User: The target is a bacterial type II toxin-antitoxin system mRNA interferase toxin of the RelE/StbE family.

Target sequence: MIYSVKFTHQAEEDIVRLDKPIAQHVSNKIDWLSQSIEYITPFPFGDKYKGKYKLRVGDWRVIYSFEHTTQIITVYAVRHRSEVYKI

Starting nanobody, numbered sequentially along the chain: QVQLQESGGGVVGPGGSLRLACAFSGRTFSDYEFAWFRQTPGEERDFVAAIDDTGRYISYGDFVEGRFTITRDNAKNTVNLQMNFLKPEDTADYYCAAETEATGDARNAYWGQGTQVTVSS

A model of the two together, with the target as the first chain:
């Protein structure tokens, strides 16, 4: 079952700023997520993005949520791990 | 077959300390990021702390207020949570979680079964 993927304006801007190889890797992993979300264990994000989940892509983290009833994944941001762990 | 085993929970008075451990096995420990979460019955899990695969990047939940320290020990394949100045509101089940980038494994994240911390007033 493949989920539809939506991107917030911030997520689109984050991806545009990435180097092309990194953007491709992120895009491939999001495609994998859309095909796999029903079968994997999502990893919750910390306080800054409470109620969201984290997908690890090399040095980058994709912040997302999903809804099983609508089969939609929403990507909120793509951030470097150094930004994700800031207090 | 990743396995996580939490230990070190128990009963302690207010202001006391506990050191939780999360033993990891089944895959290469250094490929994983780790986090601690806690949960009280009927509530959602709260984020406690996270540490990345290199050990350089660490994050804490706001309620921690400098009282807890997460560390990882690559030689022993363990992640620890040192908990100081414990309060009754820290009473919860504490869960260790591990994540890596999926590379042919259907699952990329794992949870332990938890260890209970009780801070009695």

Reply: Every structure and every change in binding described here is predicted by computation rather than measured.

User: The first trial makes I58T in the binder's CDR2 and E99D in CDR3. Ile58 grazes target Tyr85, while Glu99 rests on target Phe43 and forms a salt bridge with target Lys54. What happens?

Reply: Predicted binding is about the same, so the starting design remains the template, the best design so far. Thr58 brushes target Tyr85, Lys86 and Ile87. Asp99 keeps both contacts and adds packing and a backbone hydrogen bond with target Arg56. The shorter acid apparently still reaches the lysine.

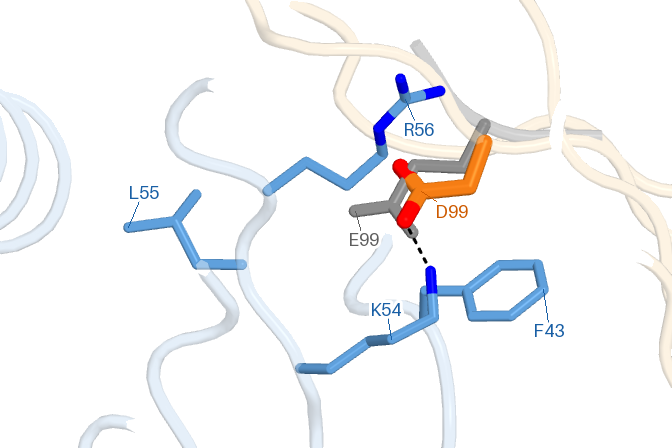
E99D beside target Phe43, Lys54 and Arg56, with the old side chain gray, the new one orange and target residues blue. These views use one predicted model apiece and draw its polar contacts as dashes; only those that persist from model to model count as bonds in the text.

User: What about E101D in CDR3? Glu101 lies against target Lys29, Arg56 and Val57, and hydrogen-bonds to target His25 and the Gly58 backbone.

Reply: Predicted binding is weaker, and no reliable pose emerges. Aspartate keeps the charge but is one carbon shorter, so reach probably matters here.

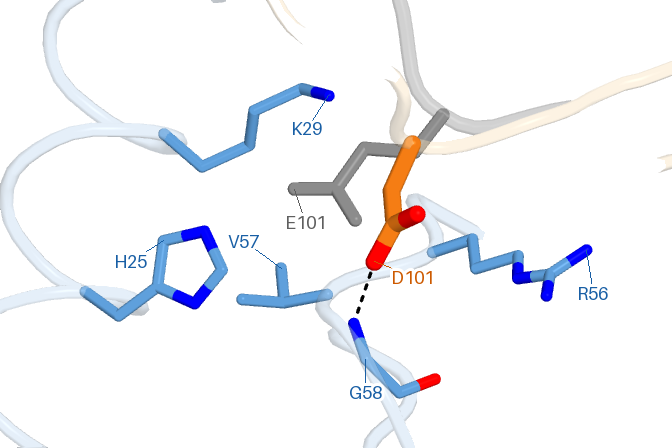
E101D among target His25, Lys29, Arg56, Val57 and Gly58.

User: And T100V? This CDR3 threonine only skims target Arg56.

Reply: Predicted binding is stronger, and T100V enters the template. Val100 also only skims that arginine, but neighboring Glu101 gains a salt bridge with target Lys29. Exchanging a hydroxyl for a methyl may help indirectly, by adjusting the loop.

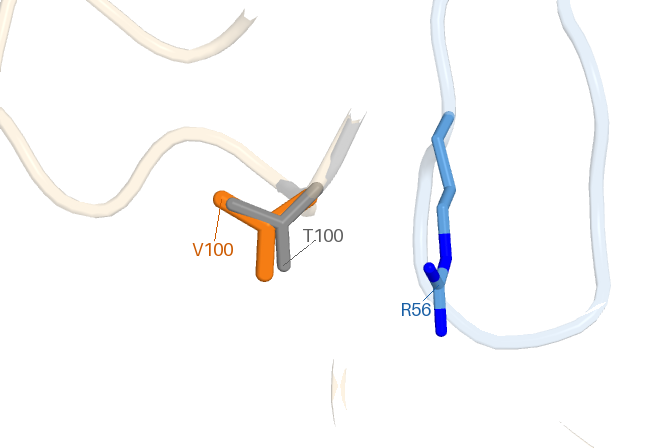
T100V next to target Arg56.

User: D53Y replaces a CDR2 aspartate that packs against target Arg56 and forms salt bridges with it and target Arg81. How does it fare?

Reply: It gives much weaker predicted binding, with no dependable placement. A bulky, neutral ring is probably a poor substitute for an acid between two positive side chains.

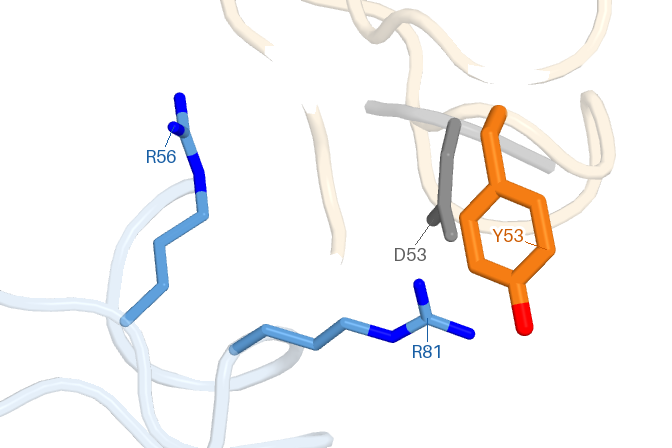
D53Y with target Arg56 and Arg81.

User: Suppose D53Y comes with A102P. In CDR3, Ala102 makes a backbone hydrogen bond to target Lys29 and leans on target Trp32.

Reply: Predicted binding is again far weaker than the template's, and the pose is uncertain. D53Y alone is enough for such a loss, so this says little about the proline.

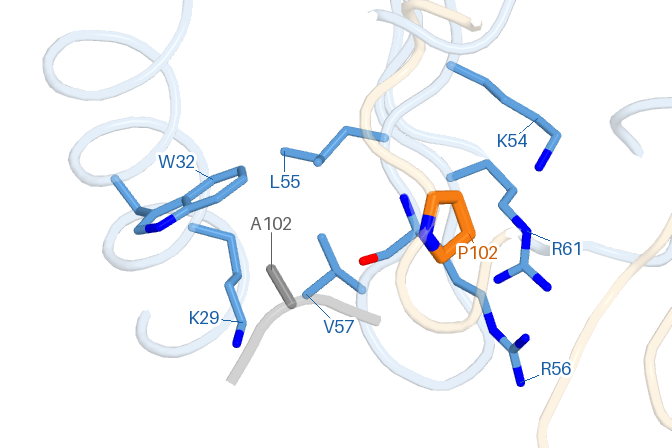
A102P laid onto the template's pose, near target Lys29, Trp32 and Leu55.

User: What does Y57S do? Tyr57 in CDR2 lies across target Arg81, Ser82 and Tyr85.

Reply: Binding is predicted to be much weaker. The variant cannot be placed with confidence, but serine is likely too small to cover the surface the ring occupies.

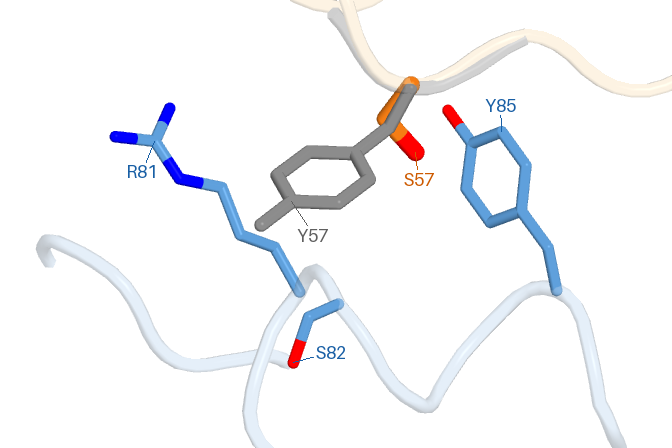
Y57S laid onto the template's pose, beside target Arg81, Ser82 and Tyr85.

User: Next are D52G and D53T in CDR2. Both aspartates pair with target Arg81, and Asp53 also engages target Arg56.

Reply: Together they make predicted binding far weaker, leaving no trustworthy pose. Removing two acids from a basic patch is a plausible cause, and glycine may also loosen the loop. Their shares cannot be separated.

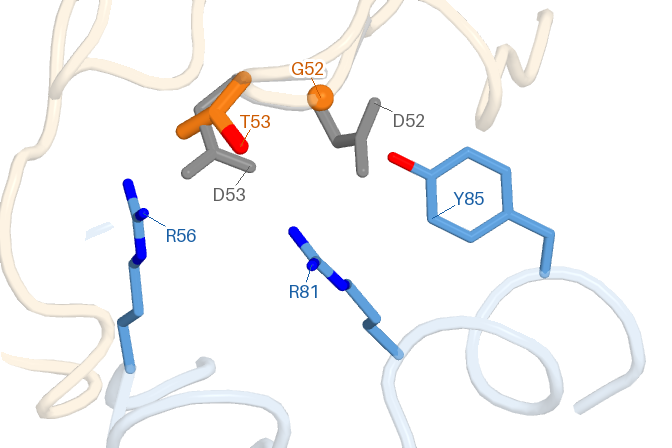
D52G and D53T laid onto the template's pose, with target Arg56, Arg81 and Tyr85.

User: How about A102S with N108D in CDR3? Ala102 contacts target Lys29 and Trp32, while Asn108 lightly touches target Trp32, Ile40 and Leu55.

Reply: This pair has weaker predicted binding. Ser102 keeps the backbone hydrogen bond to target Lys29 but loses the packing against target Trp32, which Asp108 now meets. This largely nonpolar patch may disfavor the added polarity of either replacement.

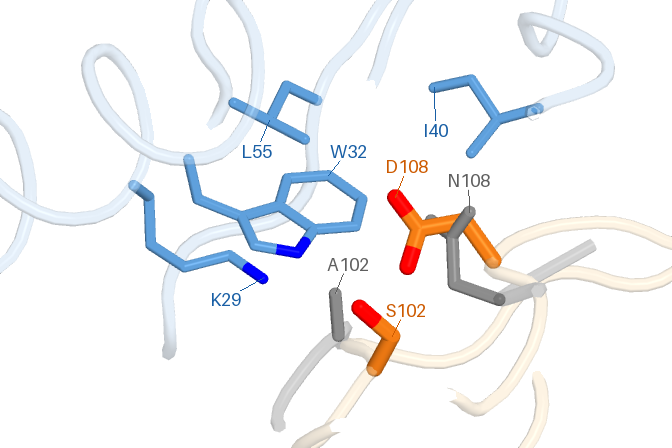
A102S and N108D near target Lys29, Trp32, Ile40 and Leu55.

User: Y57L returns to the binder tyrosine covering target Arg81, Ser82 and Tyr85. What is the result?

Reply: Predicted binding is weaker, though the loss is smaller than with serine. Leu57 still meets target Arg81 and Ser82 but no longer packs against Tyr85, suggesting that leucine replaces only part of the ring's surface.

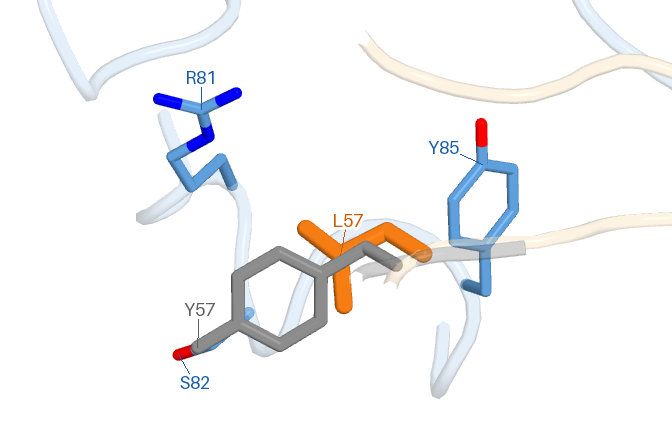
Y57L beside target Arg81, Ser82 and Tyr85.

User: Now take A102P with R107D in CDR3. Ala102 touches target Lys29 and Trp32, and Arg107 has no consistent partner.

Reply: Predicted binding is stronger, and both replacements join T100V in the template. Pro102 retains alanine's contacts and adds target Leu55, while Asp107 grazes target Tyr39 and Ile40. Proline may fill the nonpolar patch and stiffen the loop, and the charge reversal may suit a basic target. Neither is tested alone.

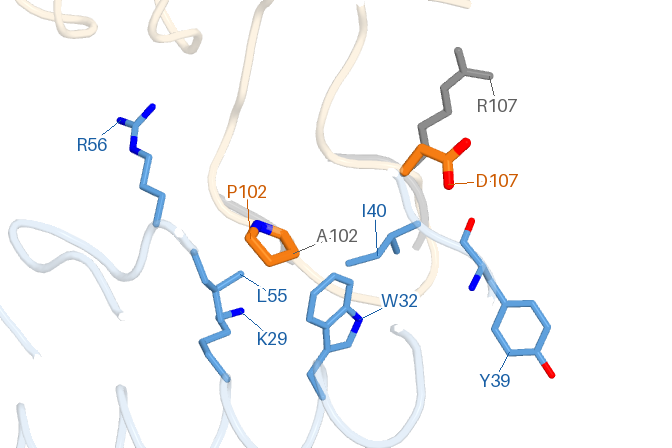
A102P and R107D with target Lys29, Trp32, Tyr39, Ile40 and Leu55.

User: What of D31H and A109P? Asp31 in CDR1 has a backbone hydrogen bond to target Arg56, and Ala109 in CDR3 sits against target Thr41 and Phe43.

Reply: The prediction is much weaker binding. Both positions keep their contacts; elsewhere, binder Phe37 gains target Phe43, and binder Asp53 stops packing against target Arg56. The contacts explain little, though lost negative charge or backbone strain from proline could contribute.

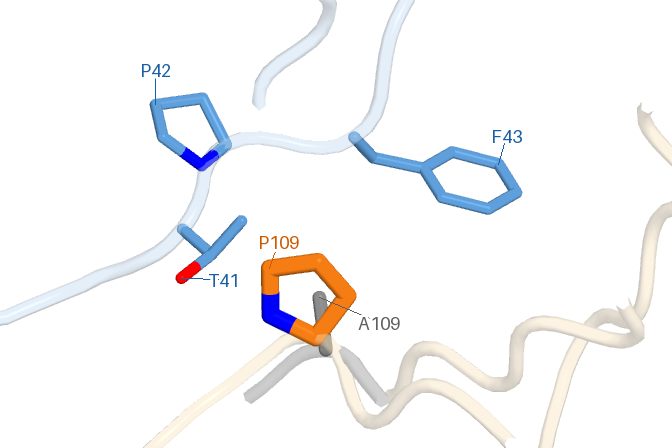
A109P beside target Thr41, Pro42 and Phe43.

User: And I51L with A97Y? Ile51 in CDR2 brushes target Tyr85, and Ala97 in CDR3 rests on target Phe43.

Reply: Predicted binding becomes far weaker. Those contacts persist and binder Asp62 gains packing with target Asp47, but binder Glu99 loses its salt bridge to target Lys54, and binder Trp111 leaves target Pro44. The large tyrosine may crowd its neighbors, although I51L could share responsibility.

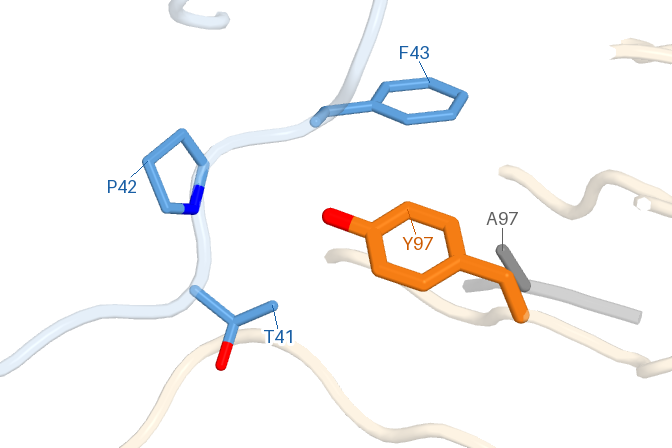
A97Y near target Thr41, Pro42 and Phe43.

User: Consider E101R and D105M in CDR3. Glu101 engages target His25, Lys29, Arg56, Val57 and Gly58, whereas Asp105 just reaches target Trp32.

Reply: Much weaker binding is predicted, without a credible pose. Arginine would put positive charge beside target Lys29 and Arg56, making repulsion a likely cause, but the methionine's effect is unknown.

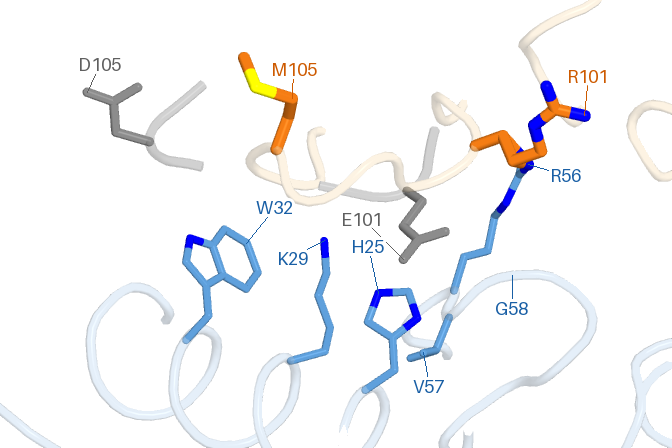
E101R and D105M with target His25, Lys29, Trp32 and Arg56.

User: What does D53Y do on the current template? Binder Asp53 still bridges target Arg56 and Arg81.

Reply: Predicted binding is far weaker here too, and the placement is unresolved. The CDR3 changes apparently cannot offset the loss of those salt bridges.

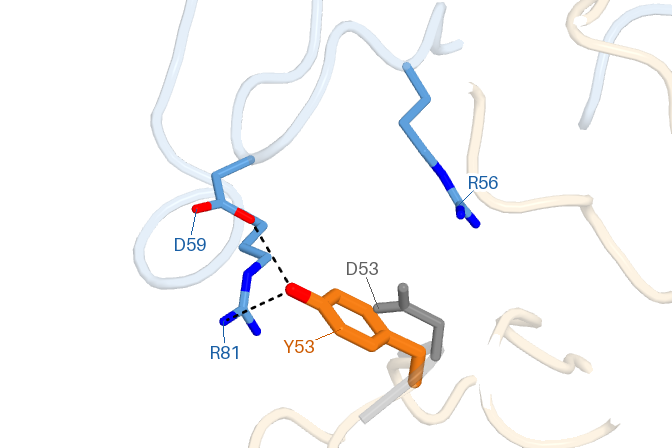
D53Y among target Arg56, Asp59 and Arg81.

User: What comes of V100F? Val100 in CDR3 makes only glancing contact with target Arg56.

Reply: This replacement leaves predicted binding much weaker. Phe100 likewise just grazes target Arg56, but binder Asp53 no longer packs against that arginine. Since valine is favored over the similarly sized threonine, the position may suit a small nonpolar side chain, with a large ring disturbing its surroundings.

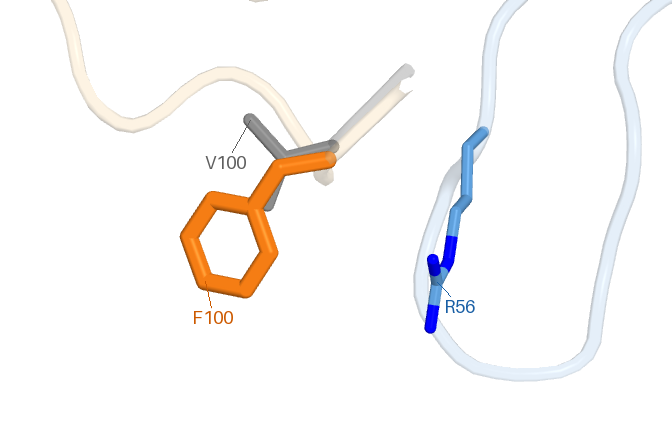
V100F next to target Arg56.

User: How do E99D and D107H fare? Binder Glu99 contacts target Phe43 and Lys54, and binder Asp107 skims target Tyr39 and Ile40.

Reply: They make predicted binding weaker. Asp99 keeps both contacts and adds a backbone hydrogen bond to target Arg56, while His107 settles against target Trp32. Since the earlier pair containing E99D changes little, the replacement at 107 seems the likelier cause, though it is not isolated.

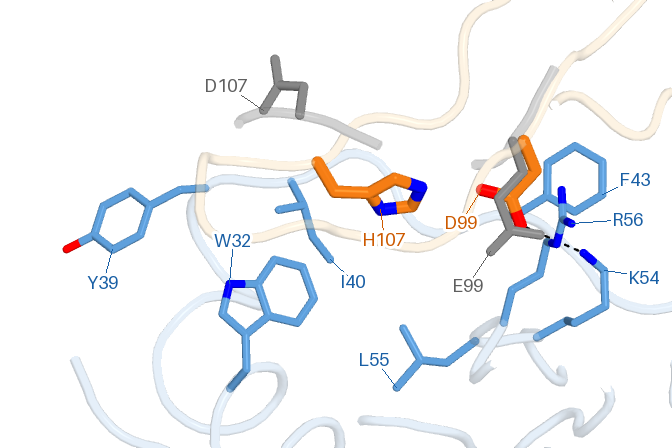
E99D and D107H with target Trp32, Tyr39, Ile40, Phe43, Lys54 and Arg56.

User: What happens with E33D and D52S? Glu33 in CDR1 forms salt bridges with target Lys54 and Arg61, packs against target Arg56 and hydrogen-bonds to target Tyr85. Binder Asp52 pairs with target Arg81 and rests on Tyr85.

Reply: Predicted binding is stronger, so the template takes both. Asp33 keeps only the bridge to target Lys54, Ser52 keeps only the packing with target Tyr85, and the pose shifts. In the binder's framework, Phe37 moves from target Pro44 to Thr41, and Phe47 from target Gly46 to Pro44. Binder Ser59 gains target Gly46, while binder Asp53 loses its packing against target Arg56. The smaller side chains may allow a better overall seating despite the lost salt bridges, but neither can be credited alone.

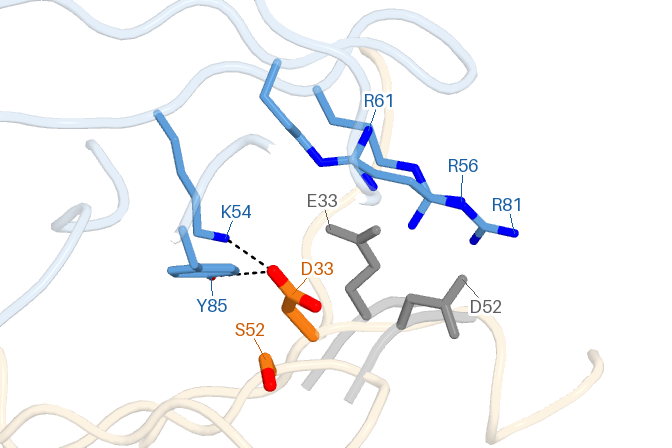
E33D and D52S with target Lys54, Arg56, Arg61, Arg81 and Tyr85.

User: And Y57W? In the shifted pose, binder Tyr57 packs only against target Tyr85.

Reply: Predicted binding is much weaker. Trp57 reaches target Arg81, Ser82 and Tyr85, and binder Phe37 regains target Pro44. However, target Asp47 loses its packing with binder Ser59 and its backbone hydrogen bond with binder Tyr60, and now lies near the like charge of binder Asp62. The larger ring may gain local contact at the expense of the fit elsewhere.

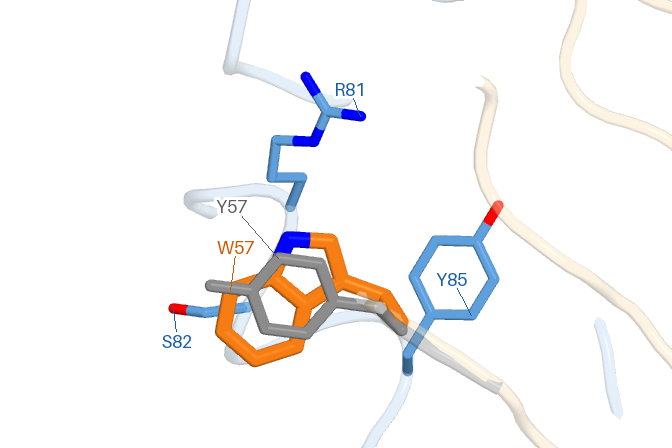
Y57W with the old binder laid onto the new pose, beside target Arg81, Ser82 and Tyr85.

User: What about D33N with S59A? Binder Asp33 pairs with target Lys54, and Ser59 in CDR2 lies against target Gly46 and Asp47.

Reply: Far weaker binding is predicted, and no convincing pose results. Asparagine keeps the size but removes the charge, so the salt bridge probably matters, although losing serine's hydroxyl may contribute.

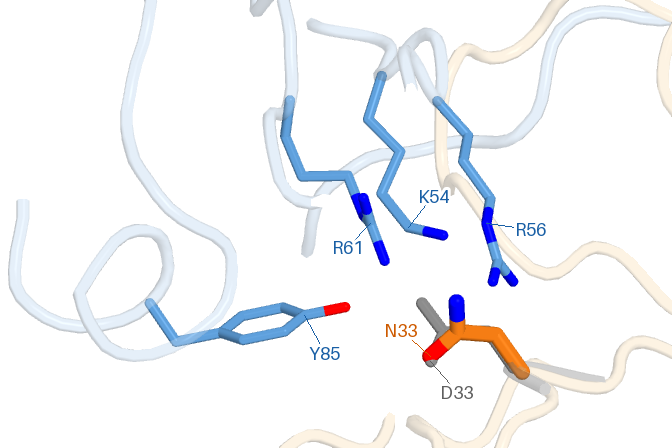
D33N laid onto the template's pose, near target Lys54, Arg56, Arg61 and Tyr85.

User: Which design is best overall?

Reply: The template carrying E33D, D52S, T100V, A102P and R107D. Its predicted binding is far stronger than the starting design's, with moderate confidence in the modelled interface.

Final sequence: QVQLQESGGGVVGPGGSLRLACAFSGRTFSDYDFAWFRQTPGEERDFVAAISDTGRYISYGDFVEGRFTITRDNAKNTVNLQMNFLKPEDTADYYCAAEVEPTGDADNAYWGQGTQVTVSS

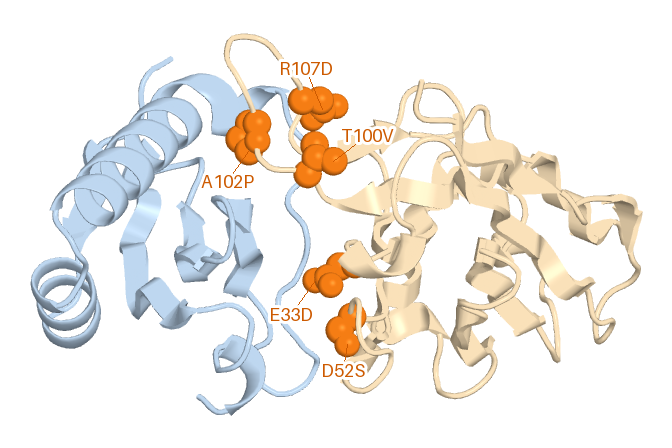
The final complex, with the target pale blue, the binder pale orange and side chains that differ from the start as orange spheres.

User: What does this target want from a binder?

Reply: The predictions favor well-placed acids facing its basic residues: binder Asp33 and Glu99 at target Lys54, binder Asp53 at target Arg81, and a full-length glutamate at 101 reaching target His25 and Lys29. They also favor nonpolar contacts of the right size, with binder Tyr57 on target Tyr85, binder Pro102 on target Trp32 and Leu55, and binder Ala35, Phe37 and Ala109 around target Phe43. Compact valine suits position 100.

They disfavor removing the acid at 53, shortening the one at 101, phenylalanine at 100, and serine, leucine or tryptophan at 57. Paired replacements also caution against neutralizing 33, reversing the charge at 101 or adding bulk at 97. Overall fit appears to matter more than accumulating contacts.